User: The target is large ribosomal subunit protein uL18 from the Patescibacteria group, with this sequence: MTTKMNKRINSQRRAKRNRAKLELEWTDRPRLSVFISNNHVYGQIIDDKKGVTLVSANDKEIEKTGGKNIEISQKVGELLGQKAKDKKINSVVFDRGAKRYHGRVKALAEGARKELSF

The starting design is an 80-residue minibinder: SEFDDLLMEALDIMTELIEVDDGSDRKTKRRVVRKAIKVLRKLSRFKKNSKKLDEDDADILDRITRDIEINARRLLASLQ

Predicted starting complex, target first:
Amino acid sequence: MTTKMNKRINSQRRAKRNRAKLELEWTDRPRLSVFISNNHVYGQIIDDKKGVTLVSANDKEIEKTGGKNIEISQKVGELLGQKAKDKKINSVVFDRGAKRYHGRVKALAEGARKELSF
Amino acid sequence: SEFDDLLMEALDIMTELIEVDDGSDRKTKRRVVRKAIKVLRKLSRFKKNSKKLDEDDADILDRITRDIEINARRLLASLQ
């Protein structure tokens, strides 16, 4: 098995564990879901019961005045939190998928925590 | 990359779908729905044609596709 294949298997296992944890905490709270690609950051708050996205924010909505990727991710989180506040959403369950809680994922989460509890 | 460009197009249409509500005029609703359908077709073709899409990227595509479908159907129903 190659190093590339081992990375893929470990990512699959993390995603499965995280989904199982979220299902155990399945409540009336919406889910804050984070998507991160090499060049883009996207957050959304989903009502899984109704199957709809309540709010979203991405890096294209952020004015990029020389900010670093971490700073941009934090601003996306802040924008997401502001939109959630405007819709009276105060508490969510955080869903990072297969990503670890650091770097851009952490930055987005910390920005969102200014308005959201999770 | 083609993936990054498509993802940004999908994120743009999601923003439009959320901003258009049931009170928006019919012309705007129709334009956004048609745009969403066009993006959904691009997503479907990309997924079919991509042999080596890693699991994280596949998950991103599946999740955004589902979100666009749900919101486009909501908006389409409001046109009935």

What is the site like?

Model: It is mostly a face of strands with adjoining loops. Target F35 and Y42 offer aromatic surface, surrounded by polar groups such as Q44 and N58 and charges such as K60 and K99. All structures and binding effects here, however plausible, are computed rather than measured.

User: The start is the first parent, meaning the best design so far. It has no reliable docked position, so its D4 and I60 have no assignable contacts. Does D4L+I60D improve predicted binding?

Model: No, it makes predicted binding worse. This design cannot be placed reliably either, so contacts do not explain the loss.

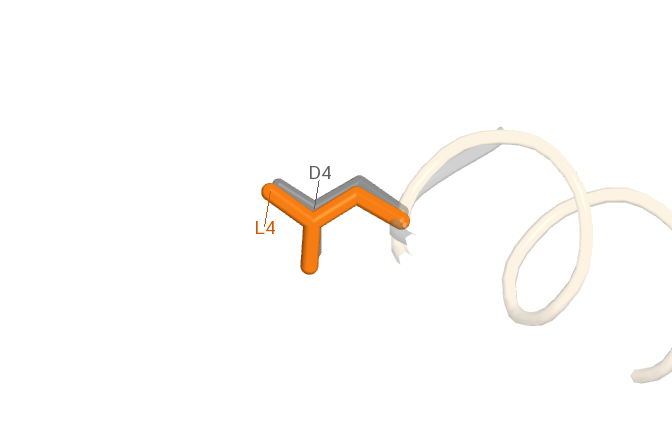
D4L, with the old binder overlaid on the new pose, shows the old side chain in gray and the new in orange, while target residues, otherwise blue, are too distant to appear. In every panel, a dashed line is a polar contact in that particular model; the discussion ignores those that don't recur across predictions.

User: Binder M14, in helix 1, also lacks defined partners. Which way does M14H move predicted binding?

Model: Neither way, to any real extent. Placement remains uncertain, and the parent stays.

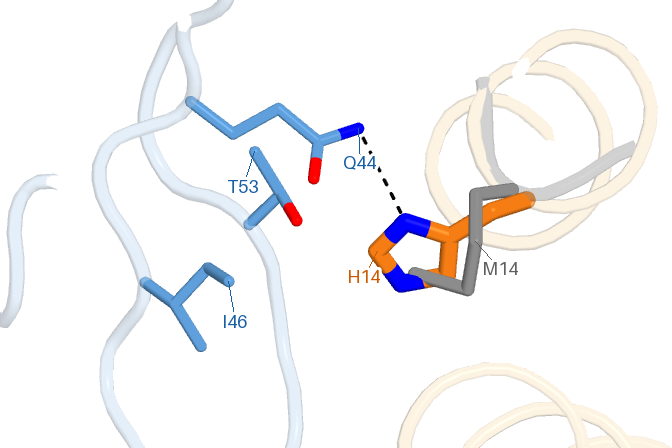
M14H near target Q44, I46 and T53, with the old binder overlaid on the new pose.

User: At that same position, is M14R expected to bind more poorly or more strongly than the parent?

Model: More poorly, by prediction. Arginine adds charge, but without a dependable pose the cause is unclear.

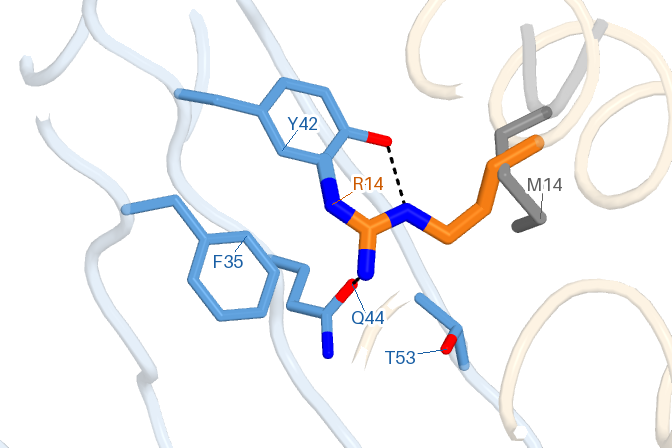
M14R with target F35, Y42, Q44 and T53.

User: Binder F3 and D4 have no established contacts either. Is F3L+D4E a predicted improvement?

Model: No, it is roughly equal and is not kept. Docking is still unresolved.

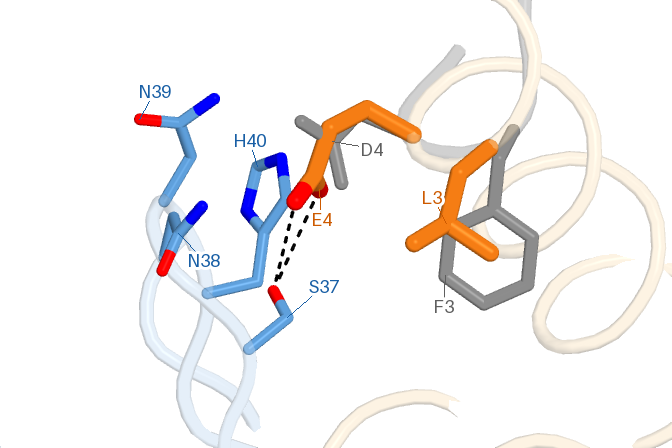
F3L+D4E with target S37, N38, N39 and H40.

User: Would L11E+M14K+R63Q+I64A, at positions without known partners in helices 1 and 3, strengthen the grip?

Model: No, the modelled grip weakens, and no clear pose emerges. Removing three hydrophobic side chains may cost packing, but no single edit can be blamed.

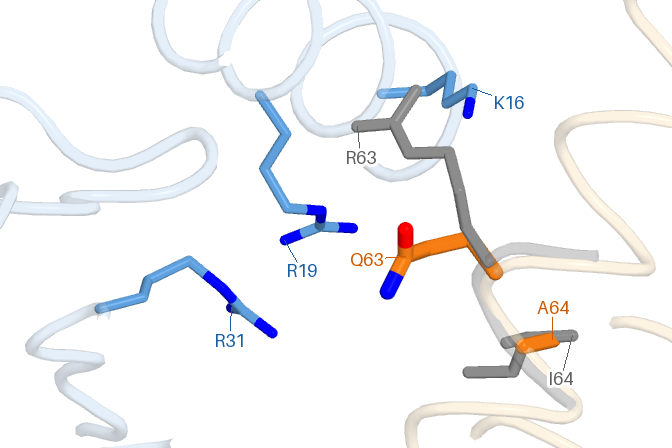
R63Q+I64A near target K16, R19 and R31, with the old binder overlaid on the new pose.

User: Does L7F+L11M+D56E+I70S, again replacing residues without assignable contacts, improve binding?

Model: Yes, predicted binding improves greatly, and this design becomes the parent. It has a defined pose. In helix 1, F7 lies against target F35, S37, H40 and Y42, while M11 meets target H40, Y42 and N58. In helix 3, E56 forms a salt bridge with target K99, and S70 hydrogen-bonds to the target's G51 backbone. Covering the aromatic patch while adding polar anchors probably settles the binder, though the credit belongs to the group.

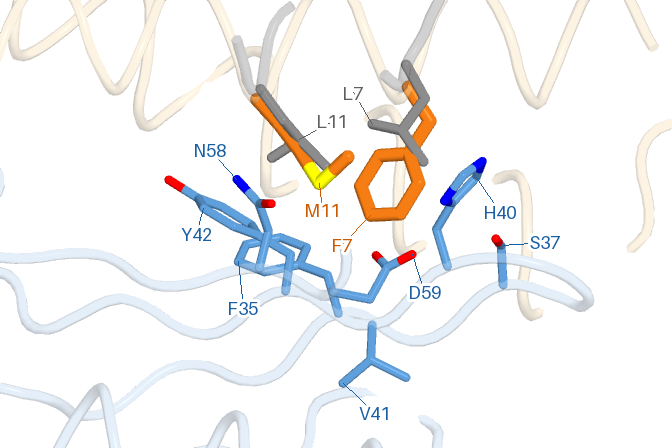
L7F+L11M with target F35, S37, H40, Y42 and N58.

User: Besides those M11 and S70 contacts, binder I18 touches target T53, V55 and S56. Binder R63 hydrogen-bonds to target S33 and the V34 backbone, and rests on F35 and G97. Which way does M11I+I18N+R63N+S70R move binding?

Model: Sharply downward, by prediction. I11 loses target H40, N18 keeps only target T53, and N63 only target F35. R70 gains a salt bridge with target D48 but approaches the target's positive R31. Other packing disappears too, so a thinner interface and charge repulsion may both contribute.

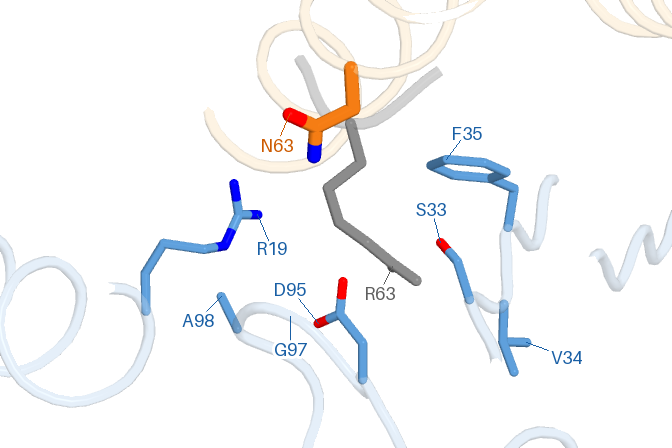
R63N with target S33, V34, F35, D95 and G97.

User: Binder D67, in helix 3, forms a salt bridge with target R31 and a hydrogen bond with target Q44. In your view, does D67M bind more poorly or more strongly?

Model: It is predicted to bind more poorly. Methionine touches target I46 but loses both polar links, and contacts elsewhere with target Y42, V55 and A98 go. This spot seems to prefer a hydrogen-bonding side chain.

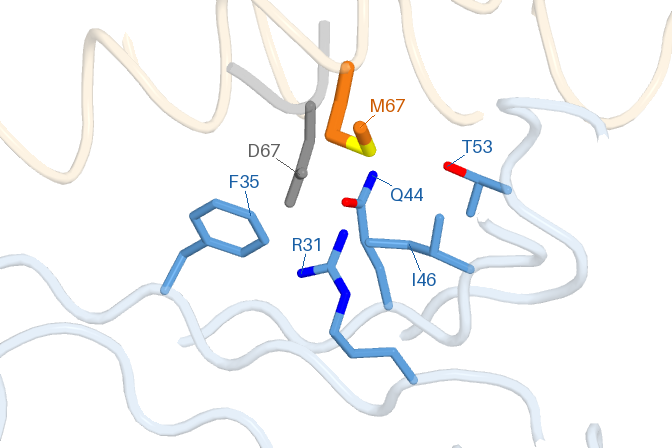
D67M with target R31, Q44 and I46.

User: Binder D12 pairs with target K60, and binder D59 hydrogen-bonds to the target's A98 backbone. Is D12E+D59N a predicted improvement?

Model: No, a large step backward. E12 keeps the salt bridge, but N59 has no lasting contact. Binder R63 also loses its hydrogen bonds, and binder E56 its packing against target K99. That suggests D59 steadies helix 3, although the edits are not separated.

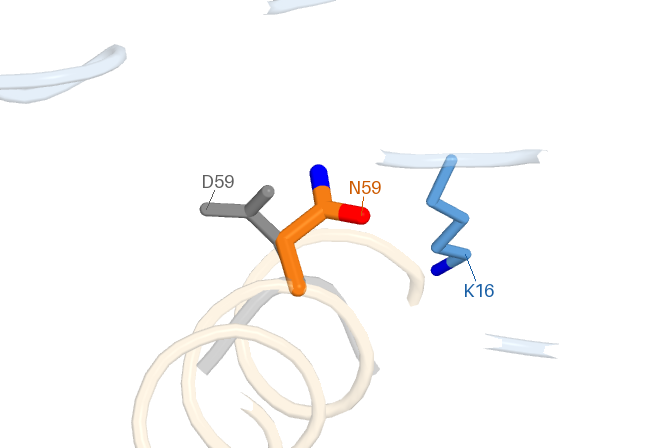
D59N near target K16, with the old binder overlaid on the new pose.

User: Binder R74, late in helix 3, leans on target V52. Would R74D strengthen the grip?

Model: No, the predicted grip is far weaker, and the pose becomes unreliable. Arginine's long stem may cover the valine in a way that short, negative aspartate cannot. The charge reversal could matter too.

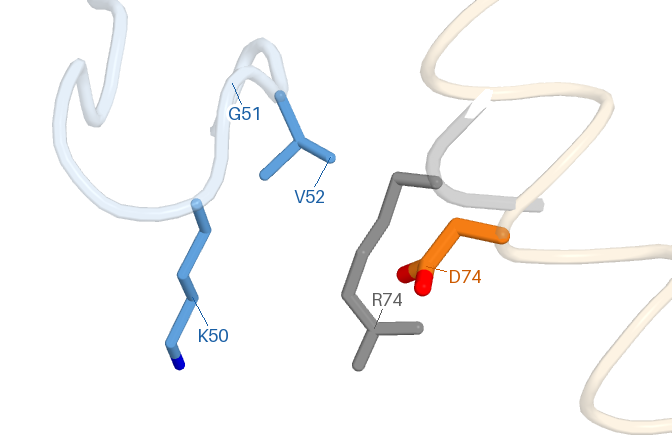
R74D with target K50, G51 and V52.

User: Binder M8 touches target H40 and K60, and binder M14 touches target Y42 and T53, with binder I18 and R74 placed as before. Does M8W+M14W+I18Y+R74I improve binding?

Model: No, predicted binding is much worse, with no trustworthy pose. Three bulky rings may crowd the face of helix 1, and losing R74 may add to the cost.

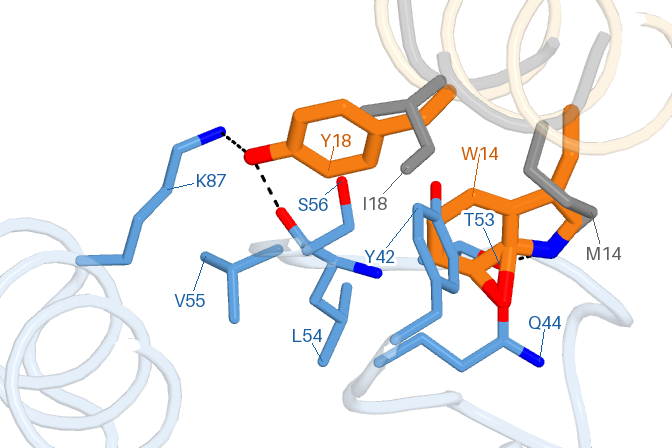
M14W+I18Y with target Y42, Q44, T53, V55 and S56.

User: Binder I18 still sits against target T53, V55 and S56. Which way does I18V move binding?

Model: Upward: predicted binding improves, making this the new parent. V18 touches only target T53, so the contacts do not explain the gain. A smaller side chain that stays hydrophobic may simply fit more easily.

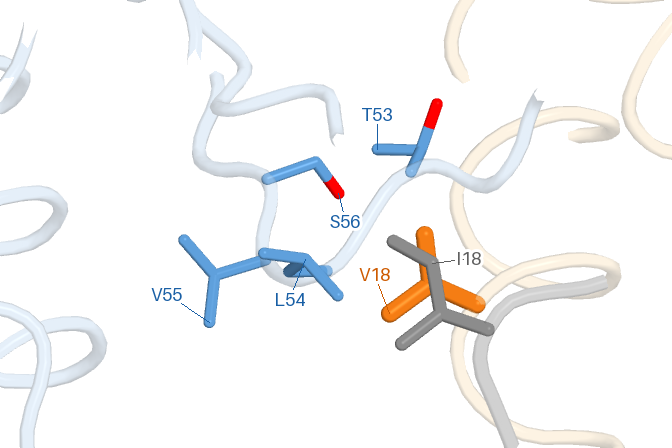
I18V with target T53, L54, V55 and S56.

User: Binder F7 covers the aromatic patch, V18 meets target T53, R63 bonds to target S33 and V34, and R74 meets target V52. Does F7Y+V18A+R63K+R74K bind more poorly or more strongly?

Model: Far more poorly, by prediction, and the binder no longer docks convincingly. These edits look conservative, but tyrosine adds a hydroxyl, alanine removes packing surface, and lysine lacks arginine's broad hydrogen-bonding head. Any of these could matter.

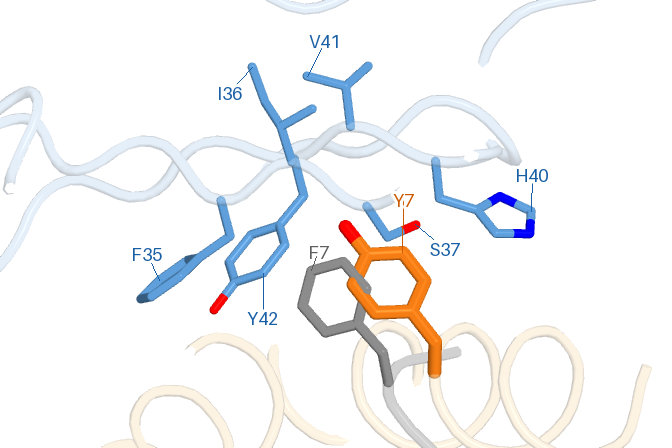
F7Y with target F35, S37, H40 and Y42.

User: Binder E55 has no persistent contact, and binder I60 only grazes target F35 and I36. Is E55D+I60N a predicted improvement?

Model: No, a step backward. D55 remains unengaged, while N60 touches target F35 and hydrogen-bonds to target K99 and the I36 backbone. Added contacts do not explain a loss, though they may fail to repay the cost of stripping water from an amide.

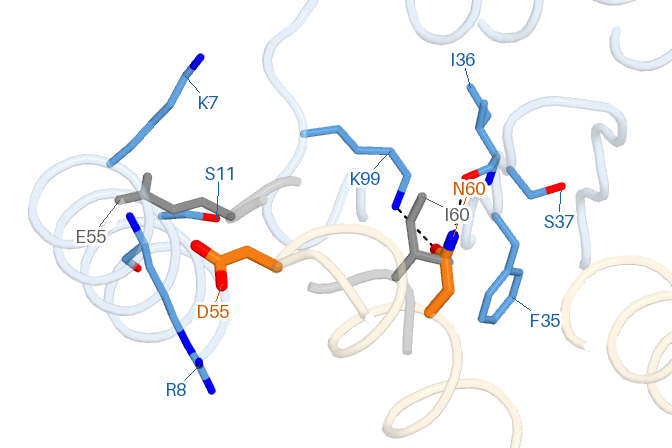
E55D+I60N with target F35, I36, S37 and K99.

User: In this parent, binder M8 rests on target K60, and binder D67 hydrogen-bonds to target Q44. Would M8S+D67T strengthen the grip?

Model: Yes, the modelled grip is much stronger, and both edits carry forward. S8 touches target H40 and hydrogen-bonds to target K60, while T67 keeps the bond to target Q44 that methionine loses. Binder M11 now reaches target K60, M14 trades target T53 for F35, and T15 bonds to target N58, although binder R63 gives up target V34 and G97. Small hydroxyl side chains may let the helices seat better, but neither edit is isolated.

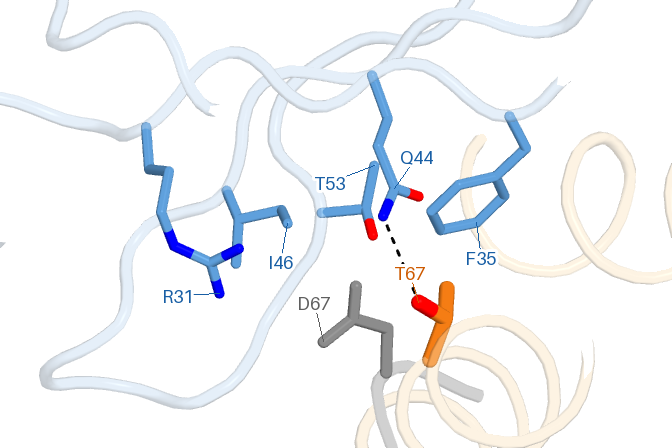
D67T with target R31, F35, Q44, I46 and T53.

User: Binder A72, in helix 3, makes no lasting target contact. Which way does A72G move binding?

Model: There is essentially no predicted change, so the parent stays. Glycine makes no contact either, which probably explains the tolerance.

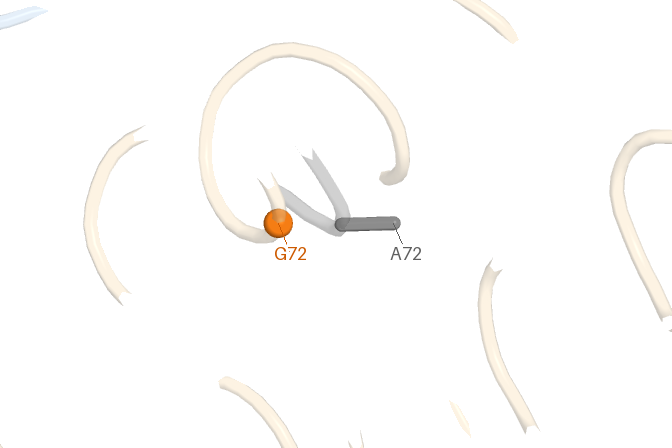
A72G, with no target residue near enough to draw.

User: Neither S1, at the binder's tip, nor its E55 engages the target steadily. Does S1D+E55D bind more poorly or more strongly?

Model: Neither: predicted binding is comparable, and the edits are not kept. D1 hydrogen-bonds to target N38 and binder V18 gains target V55, without evident benefit. D55 stays free, and its tolerance here points toward I60N as the cause of the earlier loss.

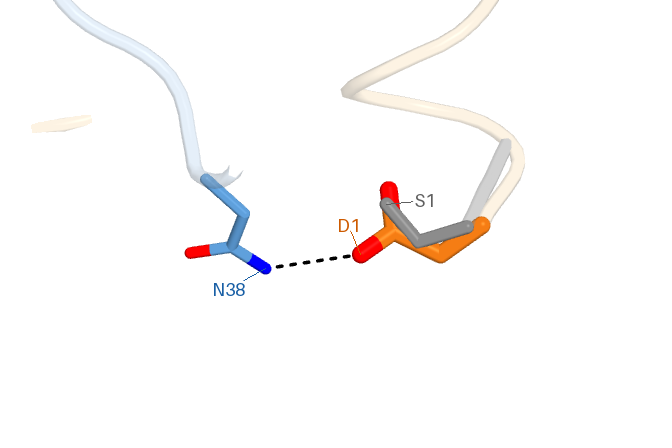
S1D with target N38.

User: Binder F7 covers the aromatic patch, E56 pairs with target K99, and S70 bonds to target G51. Binder N71 touches target V52 and hydrogen-bonds to target T53. Is F7N+E56R+S70E+N71H a predicted improvement?

Model: No, a major step backward, leaving no dependable pose. The design removes a central ring, puts positive charge near target K99 and alters two hydrogen-bonding residues, so several causes are plausible.

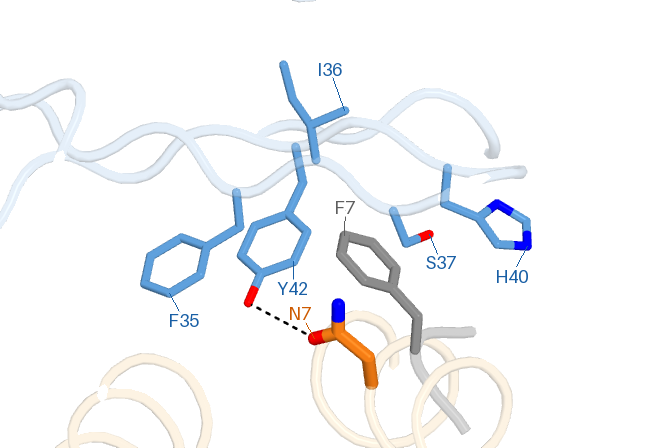
F7N with target F35, I36, S37, H40 and Y42.

User: Binder D4 hydrogen-bonds to target S37 and N39 and to the backbone of N38 and N39. Binder D59 holds the target's A98 backbone. Would D4W+D59Y strengthen the grip?

Model: No, the predicted grip weakens greatly, and placement becomes uncertain. Compact carboxylates are good at accepting hydrogen bonds from loops, and large rings probably cannot reproduce that geometry.

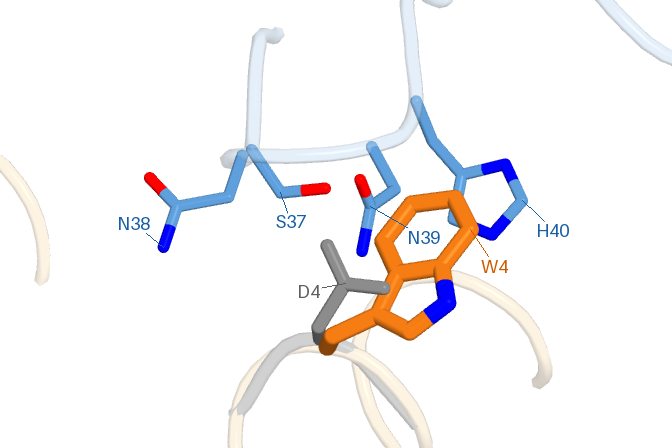
D4W near target S37, N38, N39 and H40, with the variant overlaid on the parent's pose.

User: Which design is best overall?

Model: The one carrying L7F+M8S+L11M+I18V+D56E+D67T+I70S, which has a confidently modelled interface and is predicted to bind far better than the start: SEFDDLFSEAMDIMTELVEVDDGSDRKTKRRVVRKAIKVLRKLSRFKKNSKKLDEEDADILDRITRTIESNARRLLASLQ

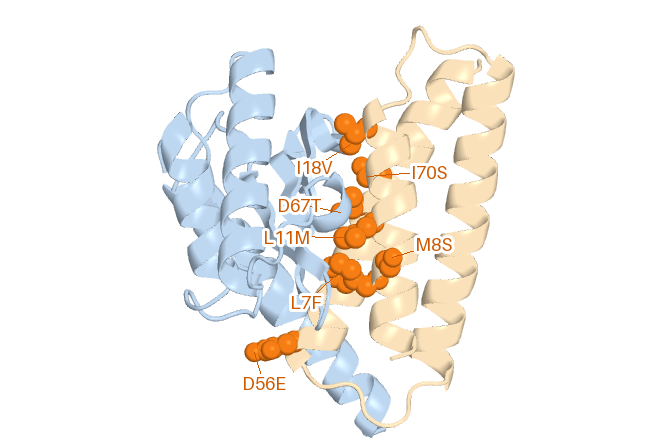
The final complex, with the target pale blue, the binder pale orange and side chains differing from the start as orange spheres.

User: What does this target want from a binder?

Model: The predictions favor a hydrophobic center ringed by polar anchors, supplied by helices 1 and 3. Binder F7, M11, M14 and I64 together cover target F35, H40 and Y42, with a modest valine at binder position 18.

On helix 1, they favor aspartate at 4 for target S37 to N39, serine at 8 and an acid at 12 for target K60, and threonine at 15 for target N58. On helix 3, they favor acids at 56 and 59 for target K99 and A98, and arginine at 63 for target S33, F35 and D95. Compact polar residues at 67, 70 and 71 bond to target Q44, G51 and T53, while arginine at 74 covers target V52.

The predictions argue most directly against methionine at binder position 67 and aspartate at 74. Combined edits also caution against crowding helix 1 with large rings, or replacing binder F7, R63 or the loop-binding aspartates. Extra contacts alone do not assure better predicted binding.